A surface crowded with aspartate and glutamate is a difficult place to bind, because carboxylates hold water tightly and need new partners when they are covered. The site on this target, a DUF3052 domain-containing protein, added a complication: aromatic rings and arginines lay among the acids, so a binder had to face nonpolar patches and both signs of charge at once. Nothing here was measured, and all structures and outcomes came from computational prediction.

Target sequence: MNTPAPPSADSGSDGSGTVERLGFAAEQIVQEFGWDEDVDNDFRFAVEDLIGSELEDEDYTGETDAVVFWWRADDGDLTDALINLVGVVEEGGFVVALTPKDRDAGAVDPAEIDEASGTAGLHTAGAFNASPSWRATKLVTPKGRR

Starting minibinder, 90 residues: SPLLRRRLVLVRLSLVLPGASEPEDLLRPEYRERILEAFAEFLRENEEALRRGGAEISIRIRRPVRKGRYFIEIVFTLRHEEEVEEEEEQ

Predicted complex (target, then binder):
Amino acid sequence: MNTPAPPSADSGSDGSGTVERLGFAAEQIVQEFGWDEDVDNDFRFAVEDLIGSELEDEDYTGETDAVVFWWRADDGDLTDALINLVGVVEEGGFVVALTPKDRDAGAVDPAEIDEASGTAGLHTAGAFNASPSWRATKLVTPKGRR
Amino acid sequence: SPLLRRRLVLVRLSLVLPGASEPEDLLRPEYRERILEAFAEFLRENEEALRRGGAEISIRIRRPVRKGRYFIEIVFTLRHEEEVEEEEEQ
């Protein structure tokens, strides 16, 4: 049986710079999908600090400016999930897909992200080092490119 | 010339309680002990900020969902002010 995850603390690291470069900004409404115990809380808190509010969970049905999307290879069909997120995010918004890095369990080949994104109608707008265990890939909708 | 201002700083700690899925699960003694231990460590890690005075602590219960299963996440937040050097105005 796995031990409980230890509490994490916000250290005020370079994660703040990364979330700004990803396009998060004050007063955005950001919805989180794919949460599990393995997520990086420093990244989550950096986004929340920047936008000035808590991330909305999957049950939120209002306007969503951007999405934080945690995905592991075992989570199912990436293309289907991204198609759903295209329907969730508002015009001009974006999705940040967080996937485990190459040597961690659940790693996702960047080529698979590119292929699934393209099929869902999303465009890759950069890849970033989100945390020691997670890579971030920014995905923009066709509406976000206007 | 440099300027000094007070800036709000947030420090947070997340605790997920394995096996808990409803808020009333927090009444179980083992979860109480886990929460108290995490809170004590949170206070200790932020001792300097607390000694300055004016800090505000809040606790939030969040209920994330994963593949149809609910979890209980406890988030401790310390809000305080620090003196920082303001960016120069031109």

The starting binder met the target mainly through three strands. On the first, R12 and S14 lay against the target helix carrying F45, E48 and D49, while V16 reached the target loop around W35. The second presented R60, R62 and R66 to target acids and set P64 against W35. The third placed F71 by target W35, E73 by target R44 and V75 by target F45. Each mutant was made from the best design so far and compared with it.

## Mutant 1: L13S/P64A/R66V

Swapping in L13S/P64A/R66V gave a far weaker predicted binder, and the mutant was dropped. Binder R66 had formed salt bridges with target D36 and D75, both it and P64 had rested against target W35, and L13 had only grazed target F45. The mutant could not be placed reliably on the target. Valine has neither the reach nor the charge of arginine, which makes R66V a plausible cause, although the replacements were not separated.

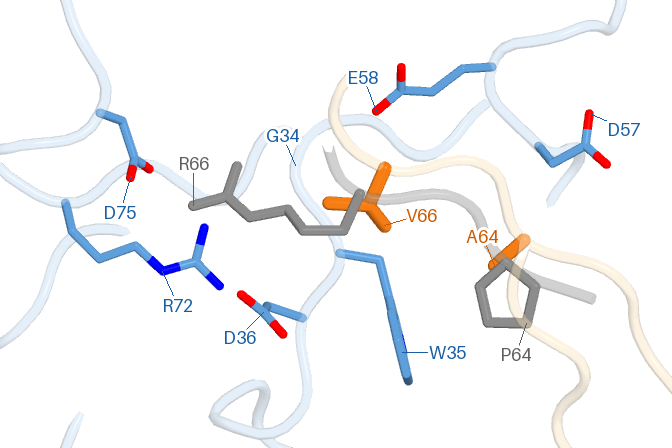
R66V and P64A near target W35, D36 and D75, with old side chains in gray, new ones in orange and target residues in blue. Dashes in these pictures mark polar contacts in a single prediction; only those that persist from model to model count as bonds in the text.

## Mutant 2: R12N/A38L/V65A

Predicted binding after R12N/A38L/V65A was greatly reduced, so the starting design stayed. Binder R12 had lain across target F45 while pairing with E48 and D49, and V65 had touched target E58. A38, in the binder's second helix, had no lasting contact. No dependable binding mode emerged. A short, neutral asparagine cannot keep those salt bridges, but the other replacements could also have done the damage.

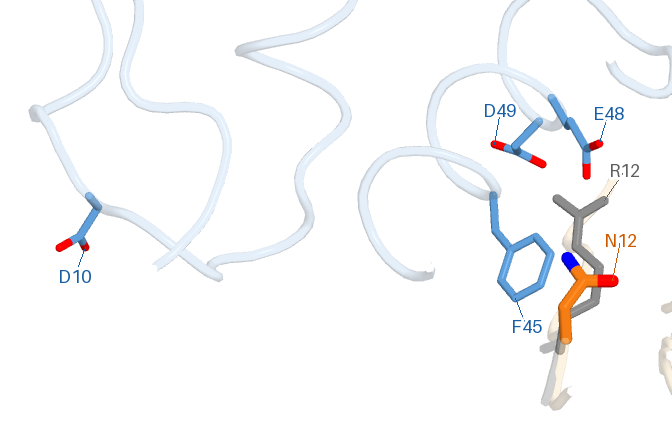
R12N beside target F45, E48 and D49.

## Mutant 3: E73Q

With E73Q in place, the binder was predicted to fall far short of the best design so far, and the replacement was rejected. Binder E73, on the third strand, had made a salt bridge with target R44, whereas the glutamine version had no well-defined position on the target. Glutamine keeps nearly the same size and shape while removing the charge, so the negative charge itself probably mattered, even against so acidic a target.

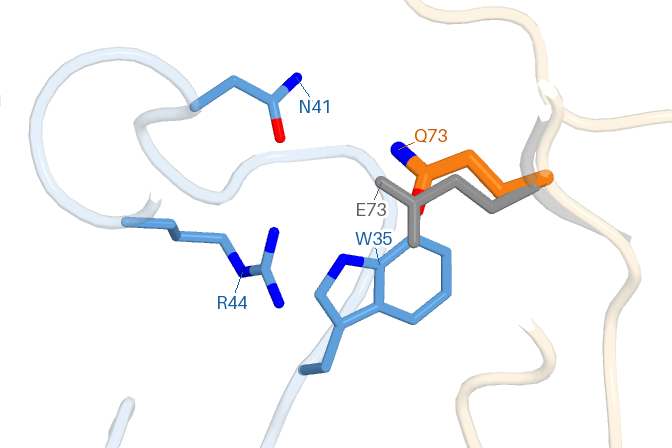
E73Q with target W35, N41 and R44.

## Mutant 4: L13Q/S14R/P64A

The modelled interaction of the L13Q/S14R/P64A mutant lost much of its strength, and the starting design was retained. Binder S14 had sat against target N41 and F45, L13 had brushed F45, and P64 had met target W35. The new contacts could not be established. Arginine may have been too bulky for the serine's place against the helix, but the loss of the leucine or proline could have contributed too.

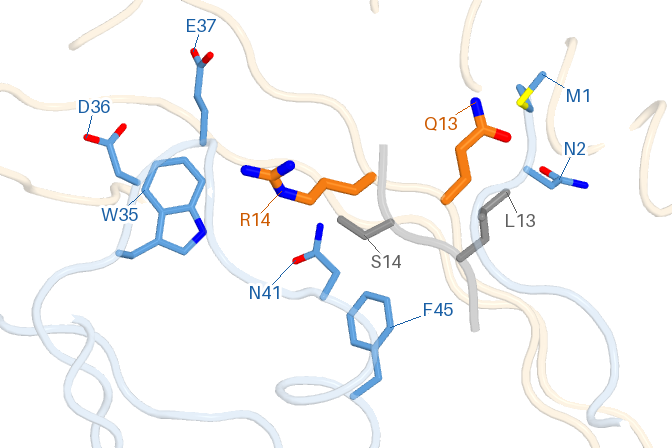
S14R and L13Q near target W35, E37, N41 and F45.

## Mutant 5: V11A/R12E/R63M

Swapping in V11A/R12E/R63M left predicted binding about the same, and the mutant was not carried forward. Binder E12 still lay against target F45, but gave up the salt bridges to E48 and D49 and put a negative charge near D49. Position 11 stayed out of contact, and M63 lost a faint touch on target D57.

The binder shifted, losing contacts with target E37 and E58. Its R60 took over target E48 from R62, while S14 gained a hydrogen bond to target N41 and R62 one to the backbone of target L55. These gains may have offset the losses. A positive charge at position 12 thus seemed dispensable in this setting, which cautions against blaming mutant 2 on charge alone.

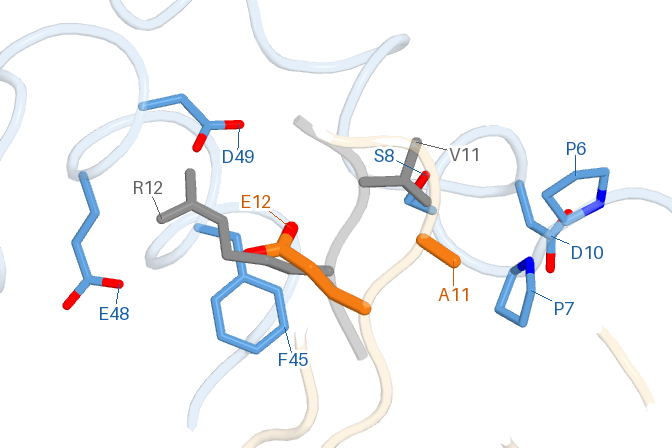
R12E and V11A with target F45, E48 and D49.

## Mutant 6: F71L

Binding after F71L was predicted to be reduced, and phenylalanine was kept. Binder F71, on the third strand, had leaned against target W35, while the leucine mutant found no trustworthy placement. Leucine is hydrophobic but smaller and not flat, which suggests that the tryptophan was better served by a broad aromatic ring.

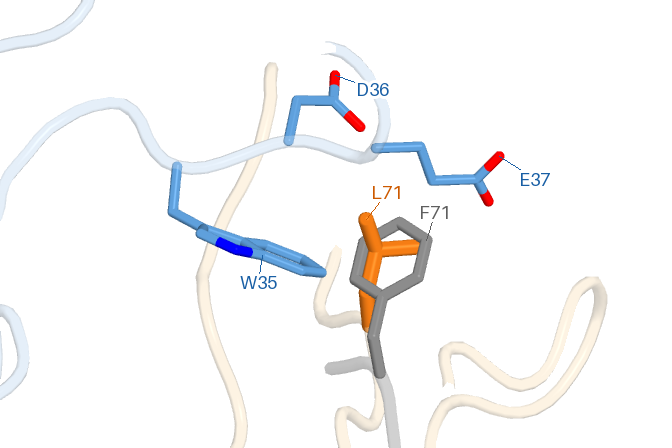
F71L beside target W35, D36 and E37.

## Mutant 7: L15M/F71V/E73D

With L15M/F71V/E73D in place, the binder appeared in the prediction to bind far more weakly, and the mutant was discarded. Its position on the target was uncertain. Binder L15 had made no regular contact, but F71 had met target W35 and E73 had paired with target R44, and both had already been sensitive to single replacements. Valine removed the ring and aspartate held the charge on a shorter arm, either of which could have hurt.

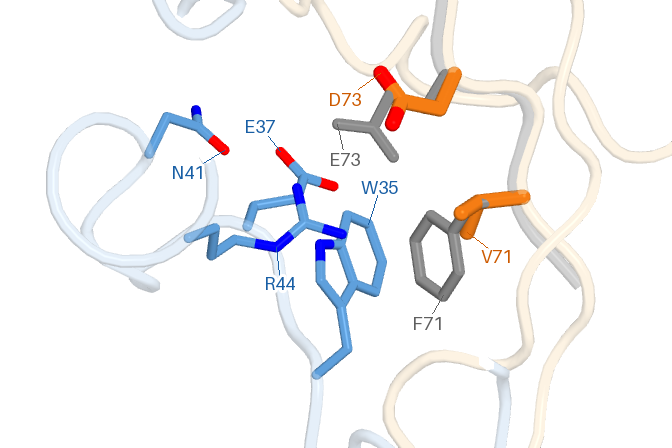
E73D and F71V near target W35 and R44, with the mutant laid onto the earlier design's pose.

## Mutant 8: Y70N

The computed interaction of the Y70N mutant lost strength against the best design so far, so tyrosine stayed. Binder Y70 had only skimmed target D59, and the mutant yielded no reliable complex. So slight a contact does not explain the loss. Asparagine generally suits strands less well than tyrosine and might have unsettled the third strand next to F71.

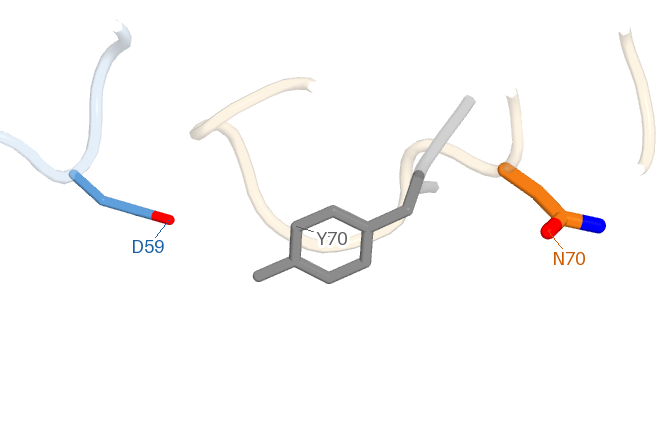
Y70N and target D59, with the mutant laid onto the earlier design's pose.

## Mutant 9: V65I

Swapping in V65I gave a design expected to bind much like the best so far, and it was not adopted. On the binder's second strand, valine had touched target E58, whereas isoleucine lay against D57 and D59. Both side chains are branched and nonpolar, and an extra carbon presumably had little to offer this run of acids.

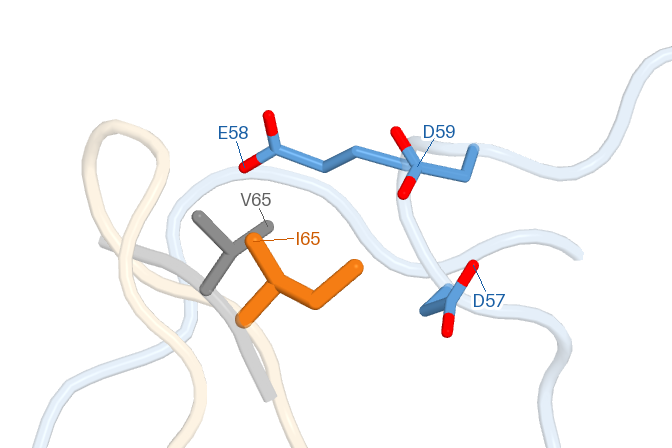
V65I alongside target D57, E58 and D59.

## Mutant 10: L10R/L15S/R60V

Predicted binding after L10R/L15S/R60V was essentially unchanged, and the starting design again stood. Binder R10 turned a glancing contact with target D49 into a salt bridge, while V60 lost the arginine's salt bridge to target E54 and scarcely reached that residue. Position 15 remained out of contact. The gain and loss may have cancelled, or neither may have counted for much.

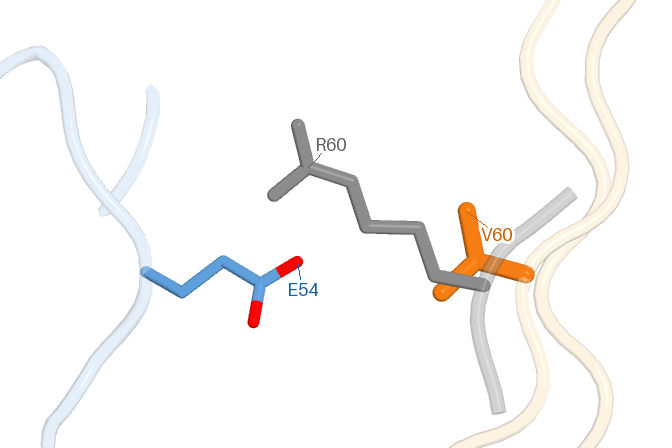
R60V opposite target E54.

## Mutant 11: P64Y

With P64Y in place, the binder was predicted to outbind the starting design by a wide margin, and it became the best design so far. Like proline, the tyrosine on the second strand rested against target W35, but it also hydrogen-bonded to target R44. A ring tipped with a hydroxyl plausibly suits a spot bordered by tryptophan and arginine. Removing proline also restores a backbone NH, which may have steadied the strand.

Elsewhere, binder S14 gained a hydrogen bond to target N41, and R60 replaced R62 as the partner of target E48, coming near the like-charged target R44. Contacts of V16 with target E37 and of V65 with target E58 disappeared. Much of this had also happened in mutant 5 without net benefit, which points to the local change at position 64 as the source of the gain.

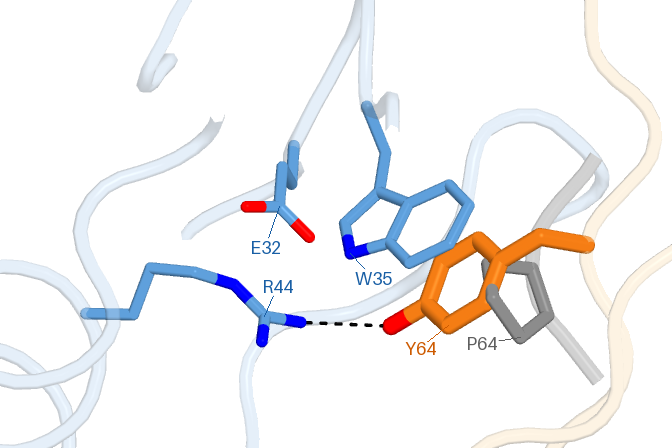
P64Y among target E32, W35 and R44.

## Mutant 12: F71M

The predicted interaction of the F71M mutant was weaker than that of the P64Y design, which was retained. Methionine kept the phenylalanine's contacts with target W35 and E37, and binder V16 and E73 even picked up contacts with E37 and W35, respectively. The contacts alone therefore do not account for the drop. Taken with F71L, it suggests that a rigid aromatic ring fitted here better than an aliphatic chain.

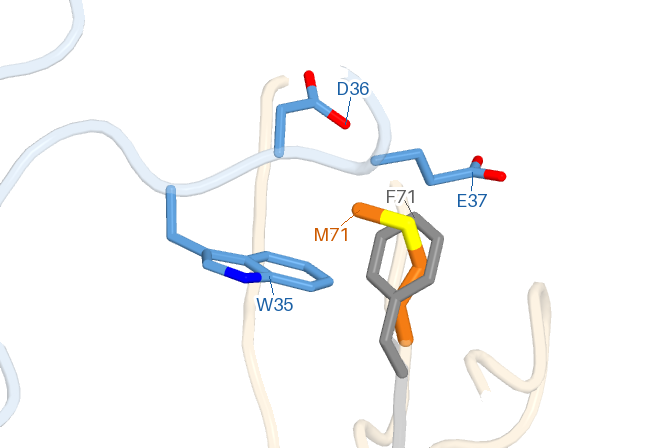
F71M next to target W35, D36 and E37.

## Mutant 13: R66Q

Swapping in R66Q produced a much weaker binder in the prediction, and arginine was kept. Binder R66 had lain along target G34 and D36 and formed salt bridges with D36 and D75, despite the nearby target R72. In a shifted pose, glutamine hydrogen-bonded to the backbone of target E32, G34 and W35 and touched W35 and E58. Binder Y64 reached target D57, but R69 lost its salt bridge to target D36 and S14 its hydrogen bond to target N41. Neutral hydrogen bonds apparently could not stand in for the charge pairing, a reading consistent with mutant 1.

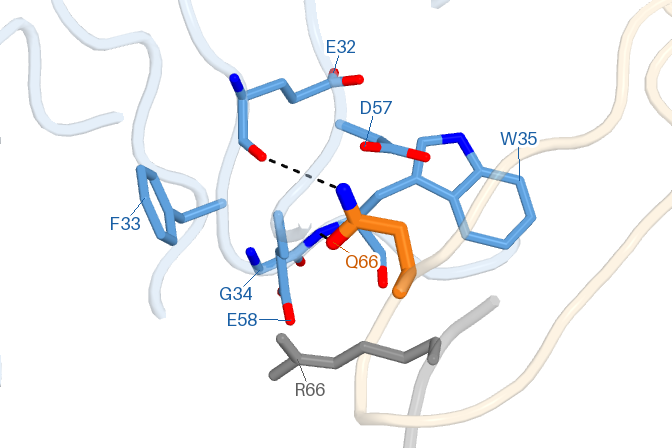
R66Q with target E32, G34, W35 and E58, with the old binder laid onto the new pose.

## Mutant 14: R12K

Computed binding after R12K was about unchanged, so the P64Y design remained the best so far. In that design, binder R12 had lain against target F45 and paired with D49. Lysine did the same and also reached target E48. The added salt bridge brought no evident benefit, in keeping with the earlier tolerance of glutamate here.

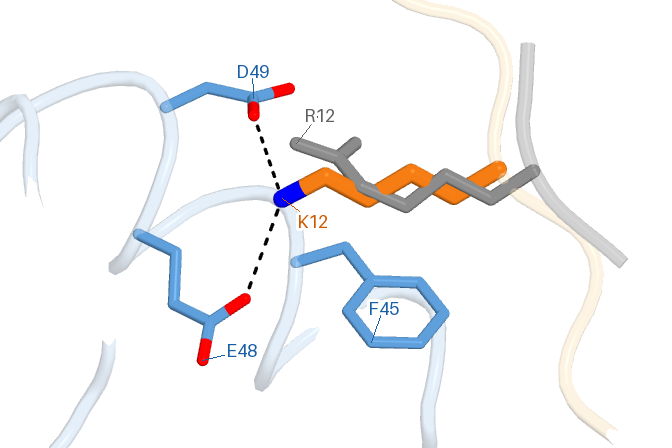
R12K facing target F45, E48 and D49.

## Mutant 15: L10S/R12K/A40G

With L10S/R12K/A40G in place, the binder was predicted to outbind the best design so far, and all three replacements were carried forward with P64Y. The pose shifted, and binder S10 hydrogen-bonded to target D49, which leucine had hardly reached. K12 stayed against target F45 and paired with E48 instead of D49. Position 40, in the binder's second helix, had no persistent contact before or after.

A small hydroxyl is a more natural neighbor for a carboxylate than leucine is. Since R12K alone had been neutral, the gain probably needed L10S, A40G or a combination of replacements, but none could be singled out.

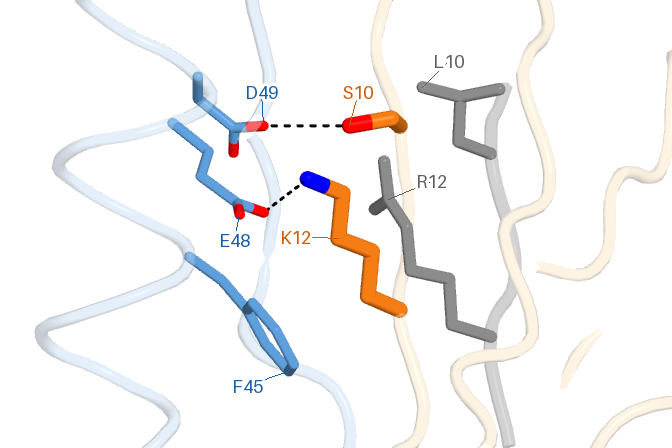
R12K and L10S with target F45, E48 and D49.

## Mutant 16: S14A

The modelled interaction of the S14A mutant kept roughly the strength of the best design so far, and serine was left in place. The binder moved, but alanine lay against target F45 as serine had. The hydroxyl seemed unnecessary in this background, where either small side chain could sit against the ring.

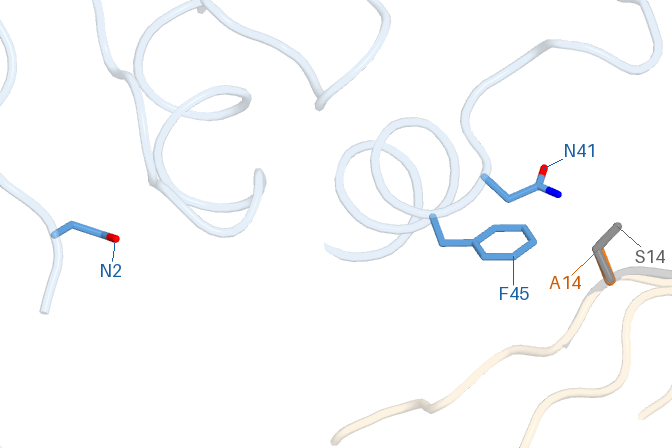
S14A near target N41 and F45.

## Mutant 17: I74V

Swapping in I74V left the binder with about the same predicted affinity, and the replacement was not kept. Although the pose shifted, neither residue made sustained contact with the target. Side chains alternate between the faces of a strand, so position 74 probably pointed away from the surface engaged by binder E73 and V75.

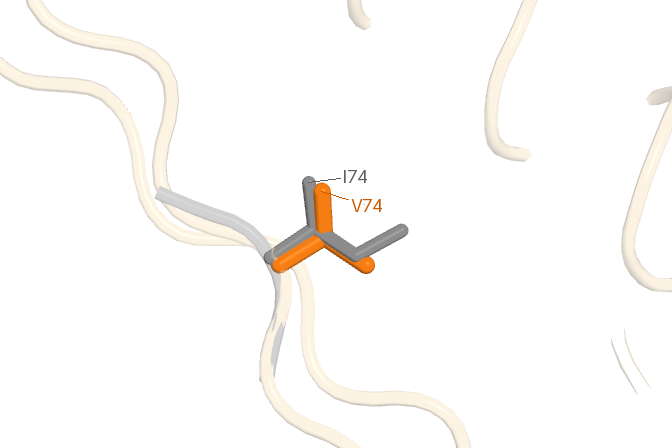
I74V, with no target residue close enough to be drawn.

## Mutant 18: H80F

Expected binding after H80F was much the same, and histidine stayed. Position 80, farther along the binder's third strand, did not consistently touch the target with either ring. The pose changed, but the added hydrophobicity apparently found no partner.

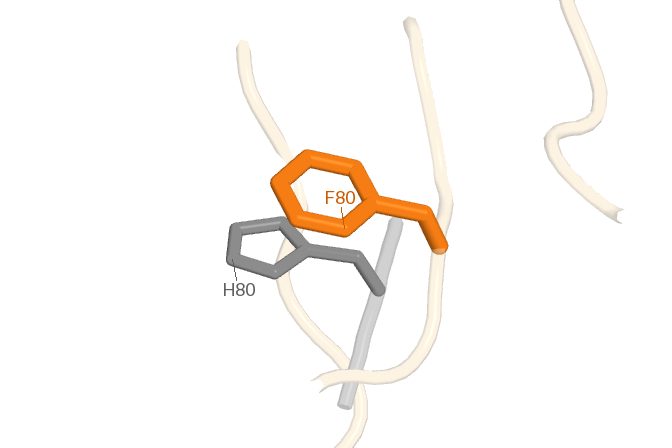
H80F, with no target residue near enough to be shown.

## The best design and what the target wants

The best design overall was mutant 15, which differed from the start by L10S/R12K/A40G/P64Y. It was predicted to bind far better than the starting design, with a confidently modelled interface.

Final sequence: SPLLRRRLVSVKLSLVLPGASEPEDLLRPEYRERILEAFGEFLRENEEALRRGGAEISIRIRRYVRKGRYFIEIVFTLRHEEEVEEEEEQ

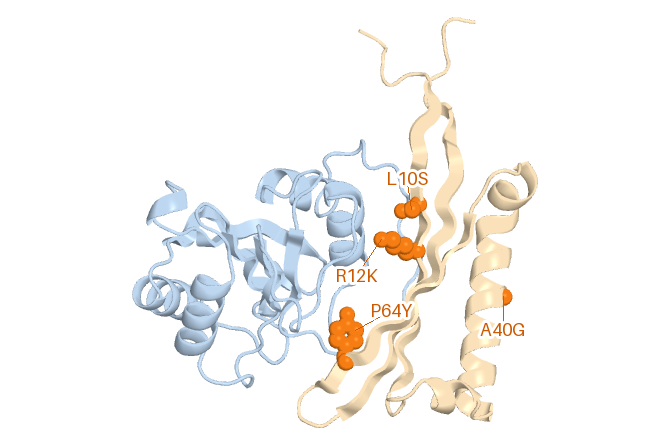
The whole final complex, with the target in pale blue, the binder in pale orange and side chains that differ from the start as orange spheres.

The predictions favored aromatic side chains around target W35: tyrosine at binder position 64, where it also hydrogen-bonded to target R44, and phenylalanine at 71. They also favored charges matched to their immediate neighbors, with arginine at 66 for target D36 and D75 and glutamate at 73 for target R44. Binder R60, R62, K67 and R69 paired with surrounding acids, and V16 and V75 covered target W35 and F45, although none of these was tested alone.

The requirements along the target helix looked looser. Serine or alanine served at binder position 14 and arginine or lysine at 12, while serine at 10 was favored in combination with K12 and G40. The changes to avoid, by these predictions, were neutralizing binder position 66 or 73, exchanging F71 for an aliphatic residue, and replacing Y70 with asparagine despite its slight contact with the target.